The target is an exonuclease domain-containing protein from Propionibacteriaceae.

Target sequence: MRFFRRRSNAALATSVPEGGLRRFLEAPVAPPGTRLEDARLLAVDLETTGLDARTDHILSVGTLAVDGTRIPFGTAESYLVDQGVDVGQSAVIHQLTDDEVRAEGVGIEEALDRVFGALAGRVLLAHHVAVEDGFLRAAVRRLYGVDIAIPSIDTMALGLRALGDAEDLPRDAARLWRLRARAGLPSYRGHDALTDALACAELYLALAQELRLTTLGAAARA

Starting minibinder sequence: MSEKMKKVKEIMEKIAKGDVDGLKILKLFQKLVKEYNLTPEEVEELSDIQHDITQELIKEEQKQ

Folding the sequences together gives this model.
Amino acid sequence: MRFFRRRSNAALATSVPEGGLRRFLEAPVAPPGTRLEDARLLAVDLETTGLDARTDHILSVGTLAVDGTRIPFGTAESYLVDQGVDVGQSAVIHQLTDDEVRAEGVGIEEALDRVFGALAGRVLLAHHVAVEDGFLRAAVRRLYGVDIAIPSIDTMALGLRALGDAEDLPRDAARLWRLRARAGLPSYRGHDALTDALACAELYLALAQELRLTTLGAAARA
Amino acid sequence: MSEKMKKVKEIMEKIAKGDVDGLKILKLFQKLVKEYNLTPEEVEELSDIQHDITQELIKEEQKQ
């Protein structure tokens, strides 16, 4: 099976260039007992060409911070990523064109610098974290040959915990918009990366209150 | 826009001028839906209003 433990993020920091990714790898990890009112999170949404992090690519990134119960809008960022691939069927869903991505997109190295720079000292917050975790880690592995850890909170997992044993649940009951409607949250127009990151952050605040979560460890175990 | 929805919009805009507390904004949305007995169409209108306000605040913060 596994004969060696995974190297810590701090040990991997010298394997990547100076910049946001290195700062993330060097940042101390908040302990599980950290109270949520003192927690520093980064809500992240990725728009991708598909769902398979091994074969699909990041098209856009949306991020904003969550500090305790506050969402500081000045931390909001949104950008396109140009990896030299066609948007394909995703263009219909995400309303992006190949020309827009190529004309306005940043390279994947800059995208990783930006997202990990914002994530330094923060816990990743996403809906269905496996997607964001998978794509970010796959990009880091392709560029730098290292496998990093990203501490995270998953609003899909929290939503499933809030739903519990409820009867007659739709198959899509844990989708972001379903959980938001259940929580009495506004329905937003347009589902670009920044809007979806904000929607995730708001859902987290609602679920943390509903589930009476008090610490990072409790929120991450969902 | 009805007089009811004009008042609801004014309340939302007034709260959004301050430092944003995400939980406070969520509770305000839910409170307005309940206290003004908003219809489903009015809930969608309020959602559009909040979306527009939020986008304006993001743009203002990015200019500073």

Every structure and binding outcome described here comes from computational prediction, not from measurement.

The first variant applies E44M/E61D to helix 3 of the starting binder, where Glu44 hydrogen-bonds to target Ser187 and Glu61 rests against target Phe73 and Gly74. Predicted binding is weaker, so the starting design remains the parent. No reliable binding pose emerges. Methionine cannot replace the side-chain hydrogen bond and aspartate has a shorter reach, so either mutation could be responsible.

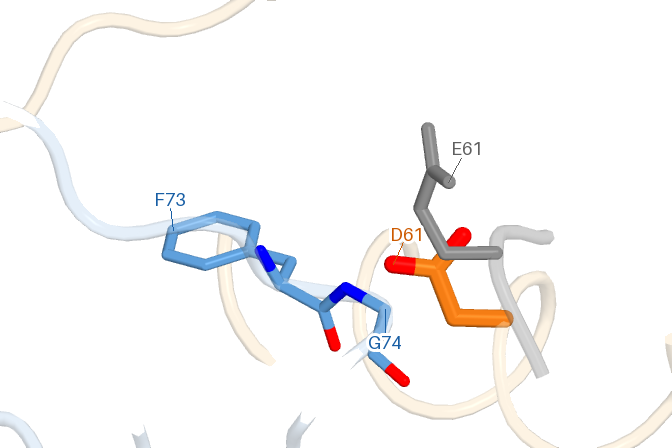
E61D beside target Phe73 and Gly74, with the old side chain in gray, the new one in orange and target residues in blue. Throughout, dashed lines are the polar contacts of just the one model drawn; the discussion ignores those that don't recur across predictions.

D52W replaces binder Asp52, a helix 3 residue that forms a salt bridge with target Arg189. The mutation is predicted to be deleterious and is dropped. The binder cannot be placed with confidence, and the cost may lie in the lost charge pair or in the bulk of tryptophan.

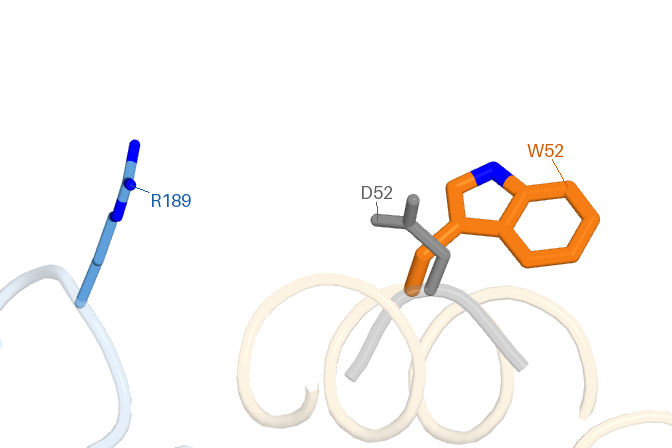
D52W near target Arg189.

V20F/D21P alters the binder loop before helix 2. Here Val20 only grazes target Arg70 and Phe73, while Asp21 hydrogen-bonds to target Thr69. Predicted binding is much stronger, and this variant becomes the parent. Phe20 lies against target Arg70, and Pro21 contacts target Phe73 and makes a main-chain hydrogen bond with target Ile71. Elsewhere, binder Leu23 reaches target Leu205, although binder Gln50 loses its hydrogen bond to target Tyr188. Proline may hold the loop in a shape that fits the target, but its effect cannot be separated from that of the added aromatic ring.

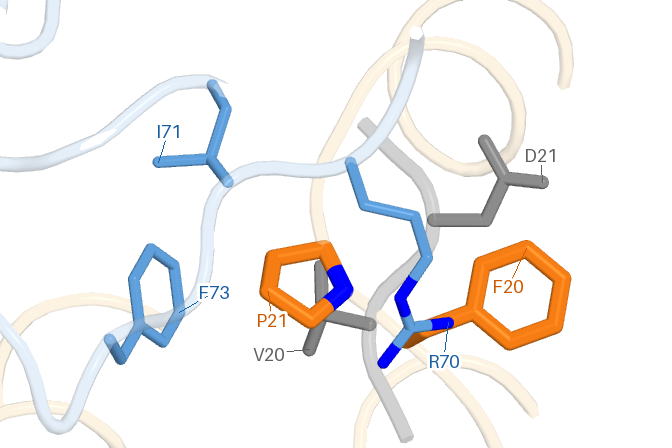
V20F/D21P with target Arg70, Ile71 and Phe73, the earlier binder superimposed on the variant's pose.

In binder helix 3, Q50L/T54F changes Gln50, which sits against target Pro186, and Thr54, which touches target Phe73. The pair is predicted to boost binding and is carried forward. Leu50 keeps the proline contact, while Phe54 spans target Phe73 and Tyr188. Binder Glu61 trades its hydrogen bonds to the target backbone for packing against target Gly74. Nonpolar side chains probably suit this patch of rings better than polar ones, though neither mutation is tested alone.

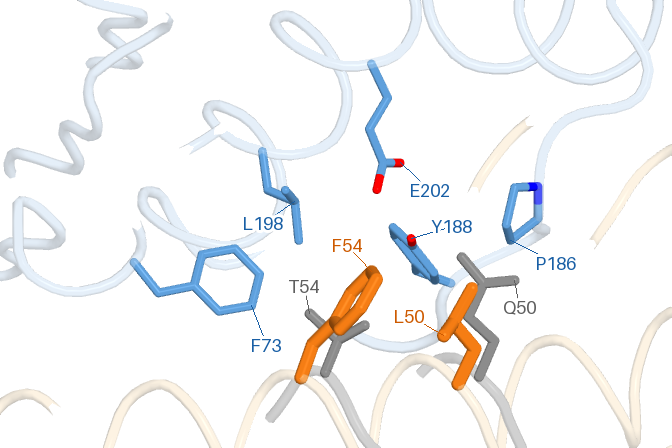
Q50L/T54F among target Phe73, Pro186, Tyr188, Leu198 and Glu202.

G22H adds a side chain at the start of binder helix 2, where Gly22 has only marginal contact with target Thr69, Arg70, Ile71 and Leu205. The variant ranks higher and takes over as the parent. His22 nestles among target Arg70, Ile71, Phe73, Glu202 and Leu205, hydrogen-bonds to that glutamate, and pairs its backbone with that of target Thr69. The neighboring binder loop adjusts: Asp19 forms a salt bridge with target Arg70, Phe20 largely leaves that arginine, and Pro21 shifts from target Ile71 and Phe73 to Thr69 and Arg70. The imidazole ring appears to fill a space that glycine leaves empty while offering a polar partner to the acid beside it.

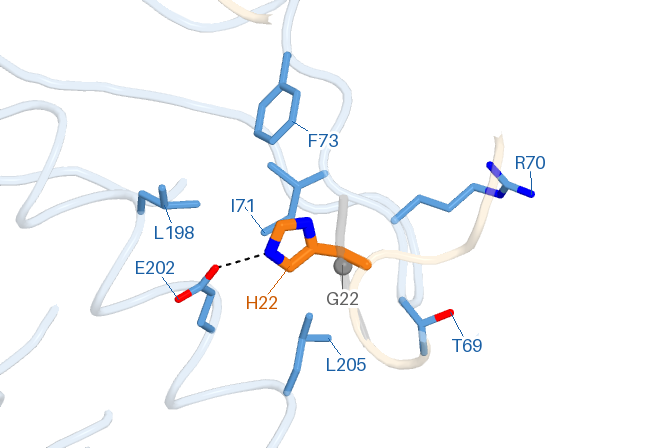
G22H surrounded by target Thr69, Arg70, Ile71, Phe73, Glu202 and Leu205.

L23V/L26R replaces two leucines in binder helix 2. Leu23 contacts target Thr69 and Leu205 and shares a backbone hydrogen bond with the threonine, while Leu26 lies against target Leu185 and Glu202. Predicted binding is sharply reduced, and the parent is retained. Val23 hardly reaches the target. Arg26 touches target Leu185 and Ala206 and hydrogen-bonds to target Gln209, with no salt bridge to Glu202. Binder His22 also loses much of its packing, which suggests that one or both leucines help seat this helix.

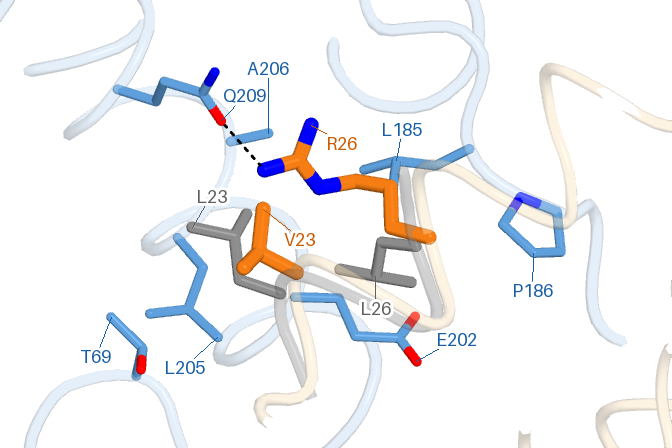
L23V/L26R with target Thr69, Leu185, Glu202, Leu205, Ala206 and Gln209.

H51Y/E61M returns to binder helix 3. In the parent, His51 contacts target Tyr188 and Thr195 and hydrogen-bonds to the latter, while Glu61 touches target Phe73 and bonds to the backbone of target Gly74. Predicted binding is essentially unchanged, and the mutations are not kept. Tyr51 preserves the histidine's interactions and extends to target Arg189 and Gly190, and Met61 lies along target Phe73 and Gly74. Both may be adequate substitutes, or a gain at one position may offset a loss at the other.

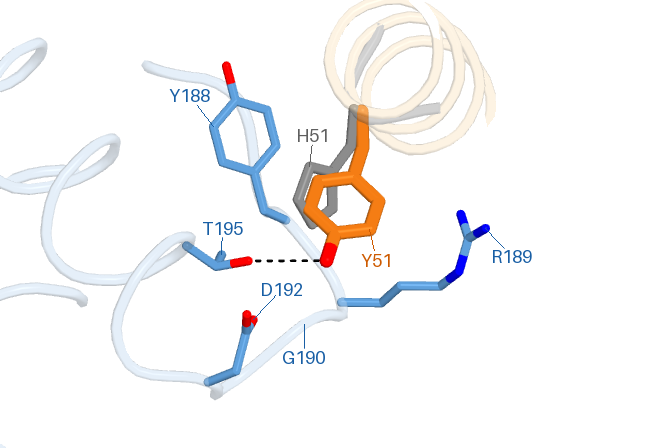
H51Y alongside target Tyr188, Arg189, Gly190 and Thr195.

F20Q/I58R changes binder Phe20, now just brushing target Arg70, and Ile58 in helix 3, which fits against target Phe73, Ala76 and Leu194. This variant ranks far lower than the parent. The binder adopts a different pose, with Gln20 over at target Pro186, Ser187 and Tyr188 and Arg58 lacking any consistent partner. A long, charged side chain is probably a poor match for the nonpolar patch that isoleucine covers, although F20Q may contribute.

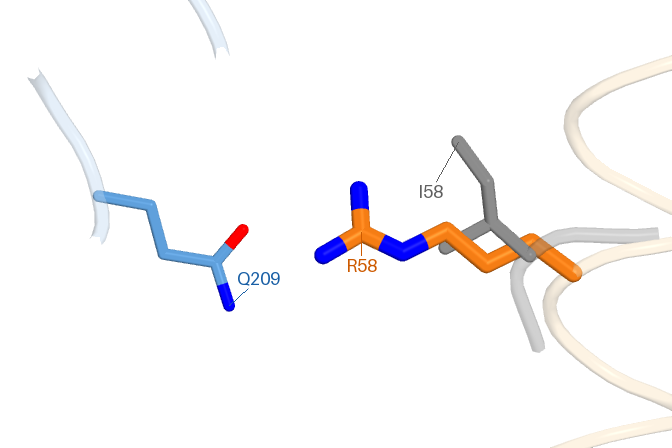
I58R and target Gln209, with the parent superimposed on the variant's pose.

F29S/I58R combines the same replacement of Ile58 with a mutation of binder Phe29, which extends from helix 2 onto target Leu185 and Pro186. The combination is predicted to diminish binding greatly. It yields no dependable pose, plausibly because hydrophobic contacts are removed from both helices. The two variants containing Arg58 fare alike, but neither isolates its effect.

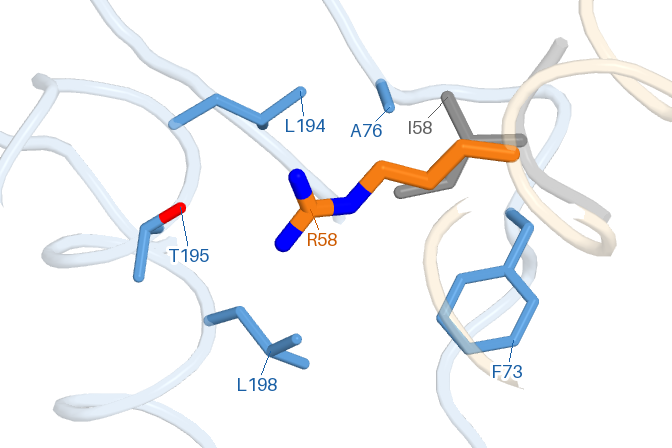
I58R near target Phe73, Ala76 and Leu194, with the variant superimposed on the parent's pose.

E44N/I58V shortens two side chains in binder helix 3: Glu44, by now only loosely associated with target Ser187, and Ile58 on its nonpolar patch. The pair is predicted to be neutral, so the parent stands. Asn44 hydrogen-bonds to target Ser187, and Val58 keeps target Phe73 and Ala76 but no longer reaches Leu194. Binder Gln62 gains contact with target Gly74. A smaller hydrophobic residue seems acceptable at position 58, though the new contacts could mask a cost.

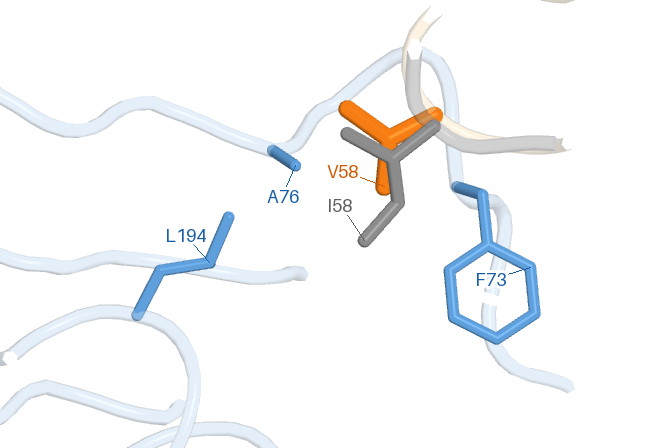
I58V against target Phe73, Ala76 and Leu194.

L23R/F29I alters binder Leu23, the partner of target Thr69 and Leu205, together with Phe29, the partner of target Leu185 and Pro186. Predicted binding is much weaker. The modelled complex is too uncertain for new contacts to be assigned. Arginine may be ill suited to the leucine's site, and a branched isoleucine may not cover the same surface as a flat phenyl ring.

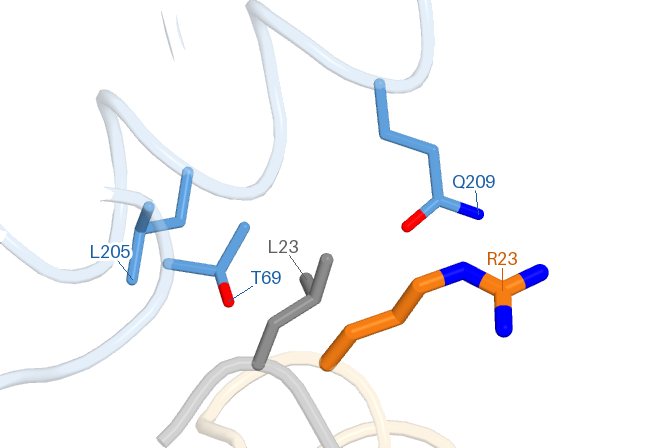
L23R near target Thr69, Leu205 and Gln209.

With L26K/E61M, the binder exchanges Leu26, which contacts target Leu185 and Glu202, and Glu61, which engages target Phe73 and Gly74. The mutations are predicted to be strongly deleterious. Lys26 stays on target Leu185 but bonds to the backbone of target Ala183 instead of pairing with Glu202, and Met61 again rests on Phe73 and Gly74. Binder Pro21, His22 and Leu23 all lose interactions. Because E61M also appears in a neutral variant, lysine is the likelier cause. As with arginine, a nearby acid on the target does not seem enough to make a positive charge useful at position 26.

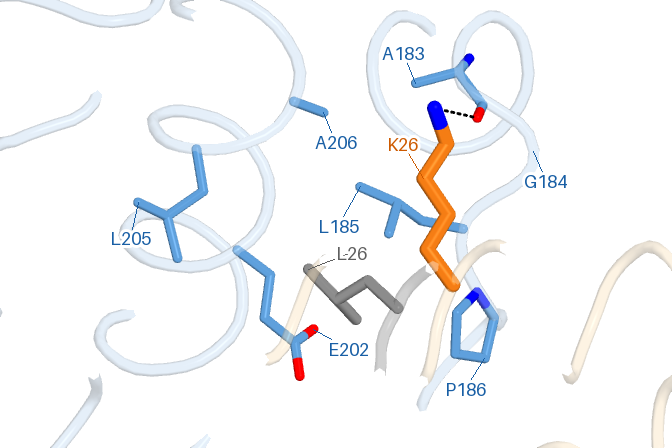
L26K with target Ala183, Leu185, Glu202 and Leu205.

H22D/H51V replaces binder His22, lodged between the target's Thr69 to Phe73 loop and the helix bearing Glu202, and binder His51, which contacts target Tyr188 and Thr195. Predicted binding is greatly reduced. Asp22 makes only glancing contact with target Thr69 and Arg70, and Val51 retains Tyr188 alone. Binder Asp19 loses its salt bridge and Pro21 its packing. Repulsion between Asp22 and target Glu202 is a plausible cause, perhaps compounded by the lost hydrogen bond to target Thr195.

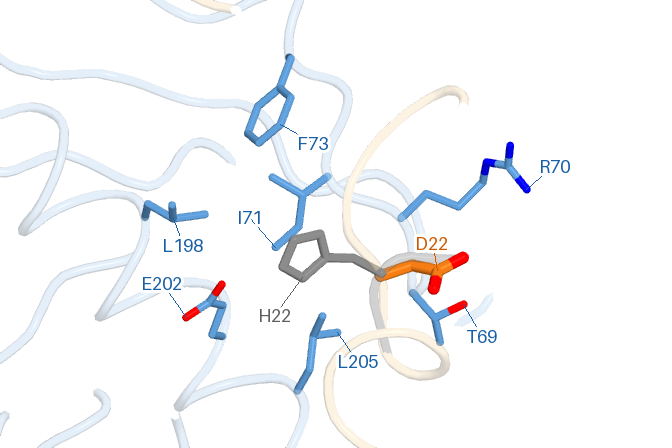
H22D among target Thr69, Arg70, Ile71, Phe73, Glu202 and Leu205.

H22S changes only binder His22, putting a small, uncharged residue in the same site between the target's loop and helix. The variant ranks far lower. Ser22 keeps the backbone bond to target Thr69, touches target Arg70 and Ile71, and hydrogen-bonds to the Ile71 backbone, but it falls short of target Phe73, Glu202 and Leu205. This single mutation suggests that holding the loop is not enough, and that histidine's value lies in bridging the whole site.

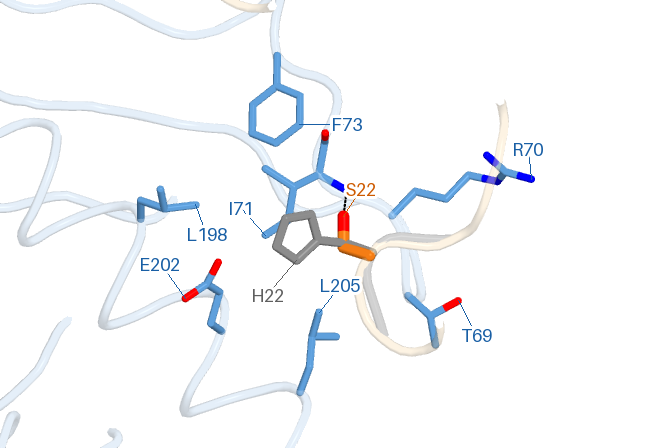
H22S among target Thr69, Arg70, Ile71, Phe73, Glu202 and Leu205.

F29L swaps the ring of binder Phe29, which covers target Leu185 and Pro186, for a smaller aliphatic group. Predicted binding is much weaker than the parent's. Leu29 makes no lasting contact with the target. Binder Leu23 picks up target Ala206 and binder Gln30 bonds to the backbone of target Gly184, but binder Pro21 and His22 lose packing against the target loop around Arg70. Hydrophobicity alone appears insufficient here, and the ring's reach and shape may help position all of helix 2.

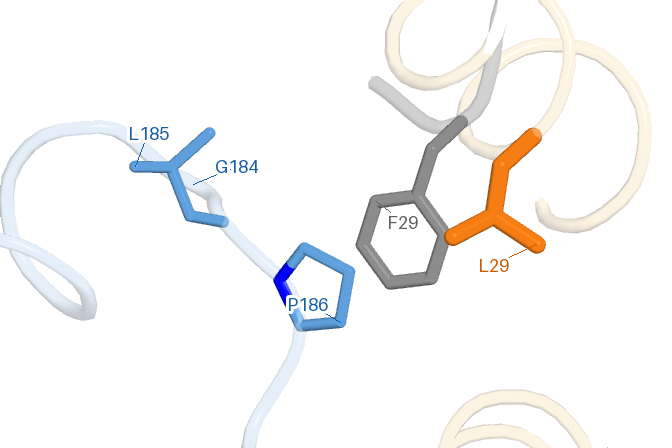
F29L beside target Gly184, Leu185 and Pro186.

D52M revisits binder Asp52, which has no persistent target contact in the current parent. Predicted binding is about the same, and the mutation is not adopted. Met52 does not engage the target either, which probably explains the tolerance. The earlier D52W differs both in its bulkier side chain and in its parent, where the aspartate still pairs with target Arg189.

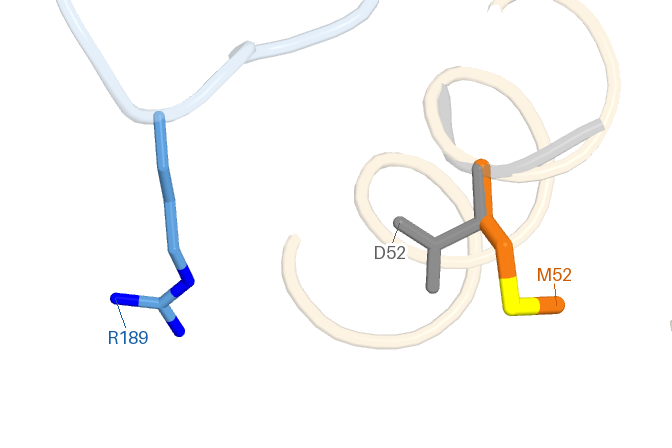
D52M near target Arg189.

D19Y/F54H replaces Asp19 in the binder loop, salt-bridged to target Arg70, and Phe54 in helix 3, set against target Phe73 and Tyr188. Together they are predicted to diminish binding severely. No trustworthy pose is obtained. Removing the charge pair and placing a more polar ring on the aromatic patch are both plausible costs, and their shares cannot be told apart.

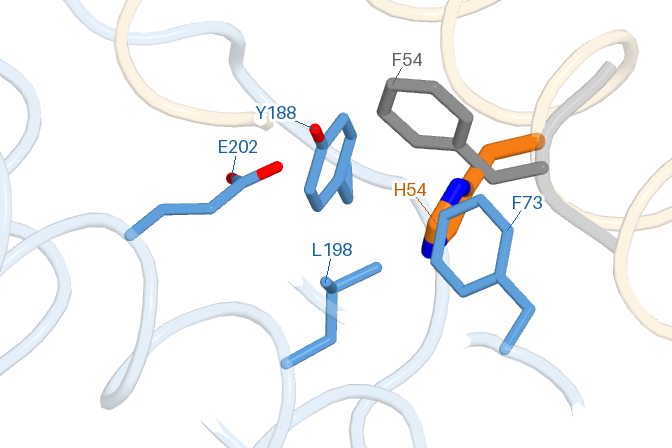
F54H with target Phe73, Tyr188, Leu198 and Glu202, the variant superimposed on the parent's pose.

L26F/D48E enlarges binder Leu26, next to target Leu185 and Glu202, and binder Asp48, which lies against target Arg189 and forms a salt bridge with it. The variant ranks lower, leaving the parent in place. Glu48 preserves the salt bridge, and Phe26 adds target Pro186 to the leucine's contacts. Binder Gln30 gains contact with target Gly184, but binder Pro21 loses its packing and His22 its backbone bond to target Thr69. The larger ring may nudge the start of helix 2 away from the target, although an effect of D48E cannot be excluded.

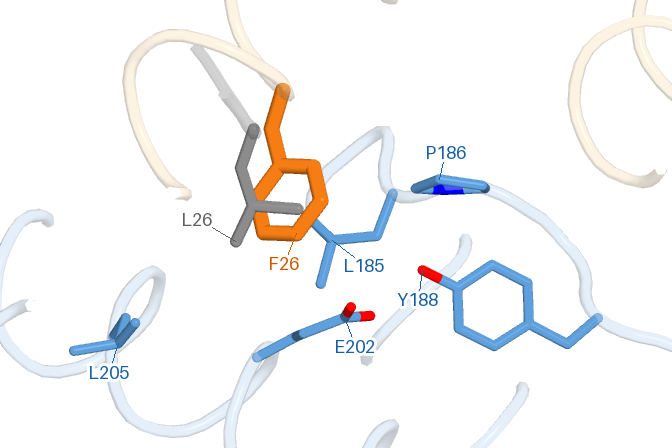
L26F with target Leu185, Pro186, Tyr188, Glu202 and Leu205.

The best design of the series carries V20F/D21P/G22H/Q50L/T54F. Its predicted binding is much stronger than that of the starting design, and its interface is modelled with confidence.

Final sequence: MSEKMKKVKEIMEKIAKGDFPHLKILKLFQKLVKEYNLTPEEVEELSDILHDIFQELIKEEQKQ

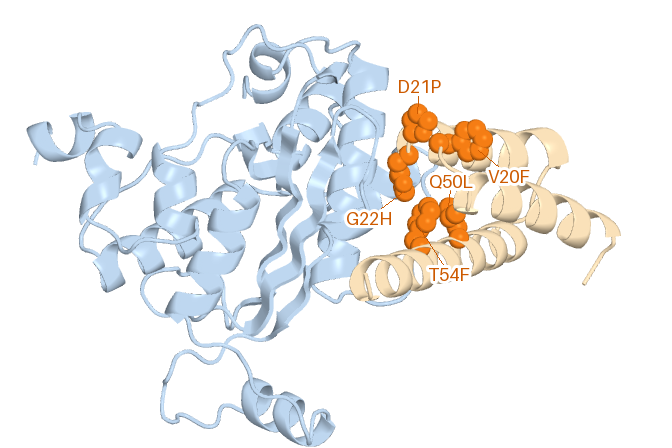
The whole final complex, with the target in pale blue, the binder in pale orange and side chains that differ from the start as orange spheres.

Against this target, the predictions favor a binder that engages both the Thr69 to Phe73 loop and the Leu185 to Arg189 loop, along with the helical surface between them. At the start of binder helix 2 they favor His22, which is large enough to reach from the first loop to target Leu205 and can hydrogen-bond to target Glu202. The binder's Phe20 and Pro21 are favored as a pair just before it. Along that helix, the preferred side chains are leucine at 23 and 26 and phenylalanine at 29, over target Leu185 and Pro186. On binder helix 3, the preference is for a nonpolar face of Leu50, Phe54 and isoleucine or perhaps valine at 58, covering target Pro186, Tyr188 and Phe73. Binder Asp19 and Asp48 supply salt bridges to target Arg70 and Arg189, though neither is tested alone.

Binder positions 44, 51, 52 and 61 accept some substitutions in the final design without predicted gain. The predictions disfavor a small or acidic residue at 22 and loss of the ring at 29. On the less direct evidence of paired mutations, they also disfavor positive charge at 23, 26 or 58, extra bulk at 26 and a polar ring at 54. Above all, they favor keeping binder residues 21 to 23 seated against the target, since variants that add contacts elsewhere while loosening this segment consistently rank lower.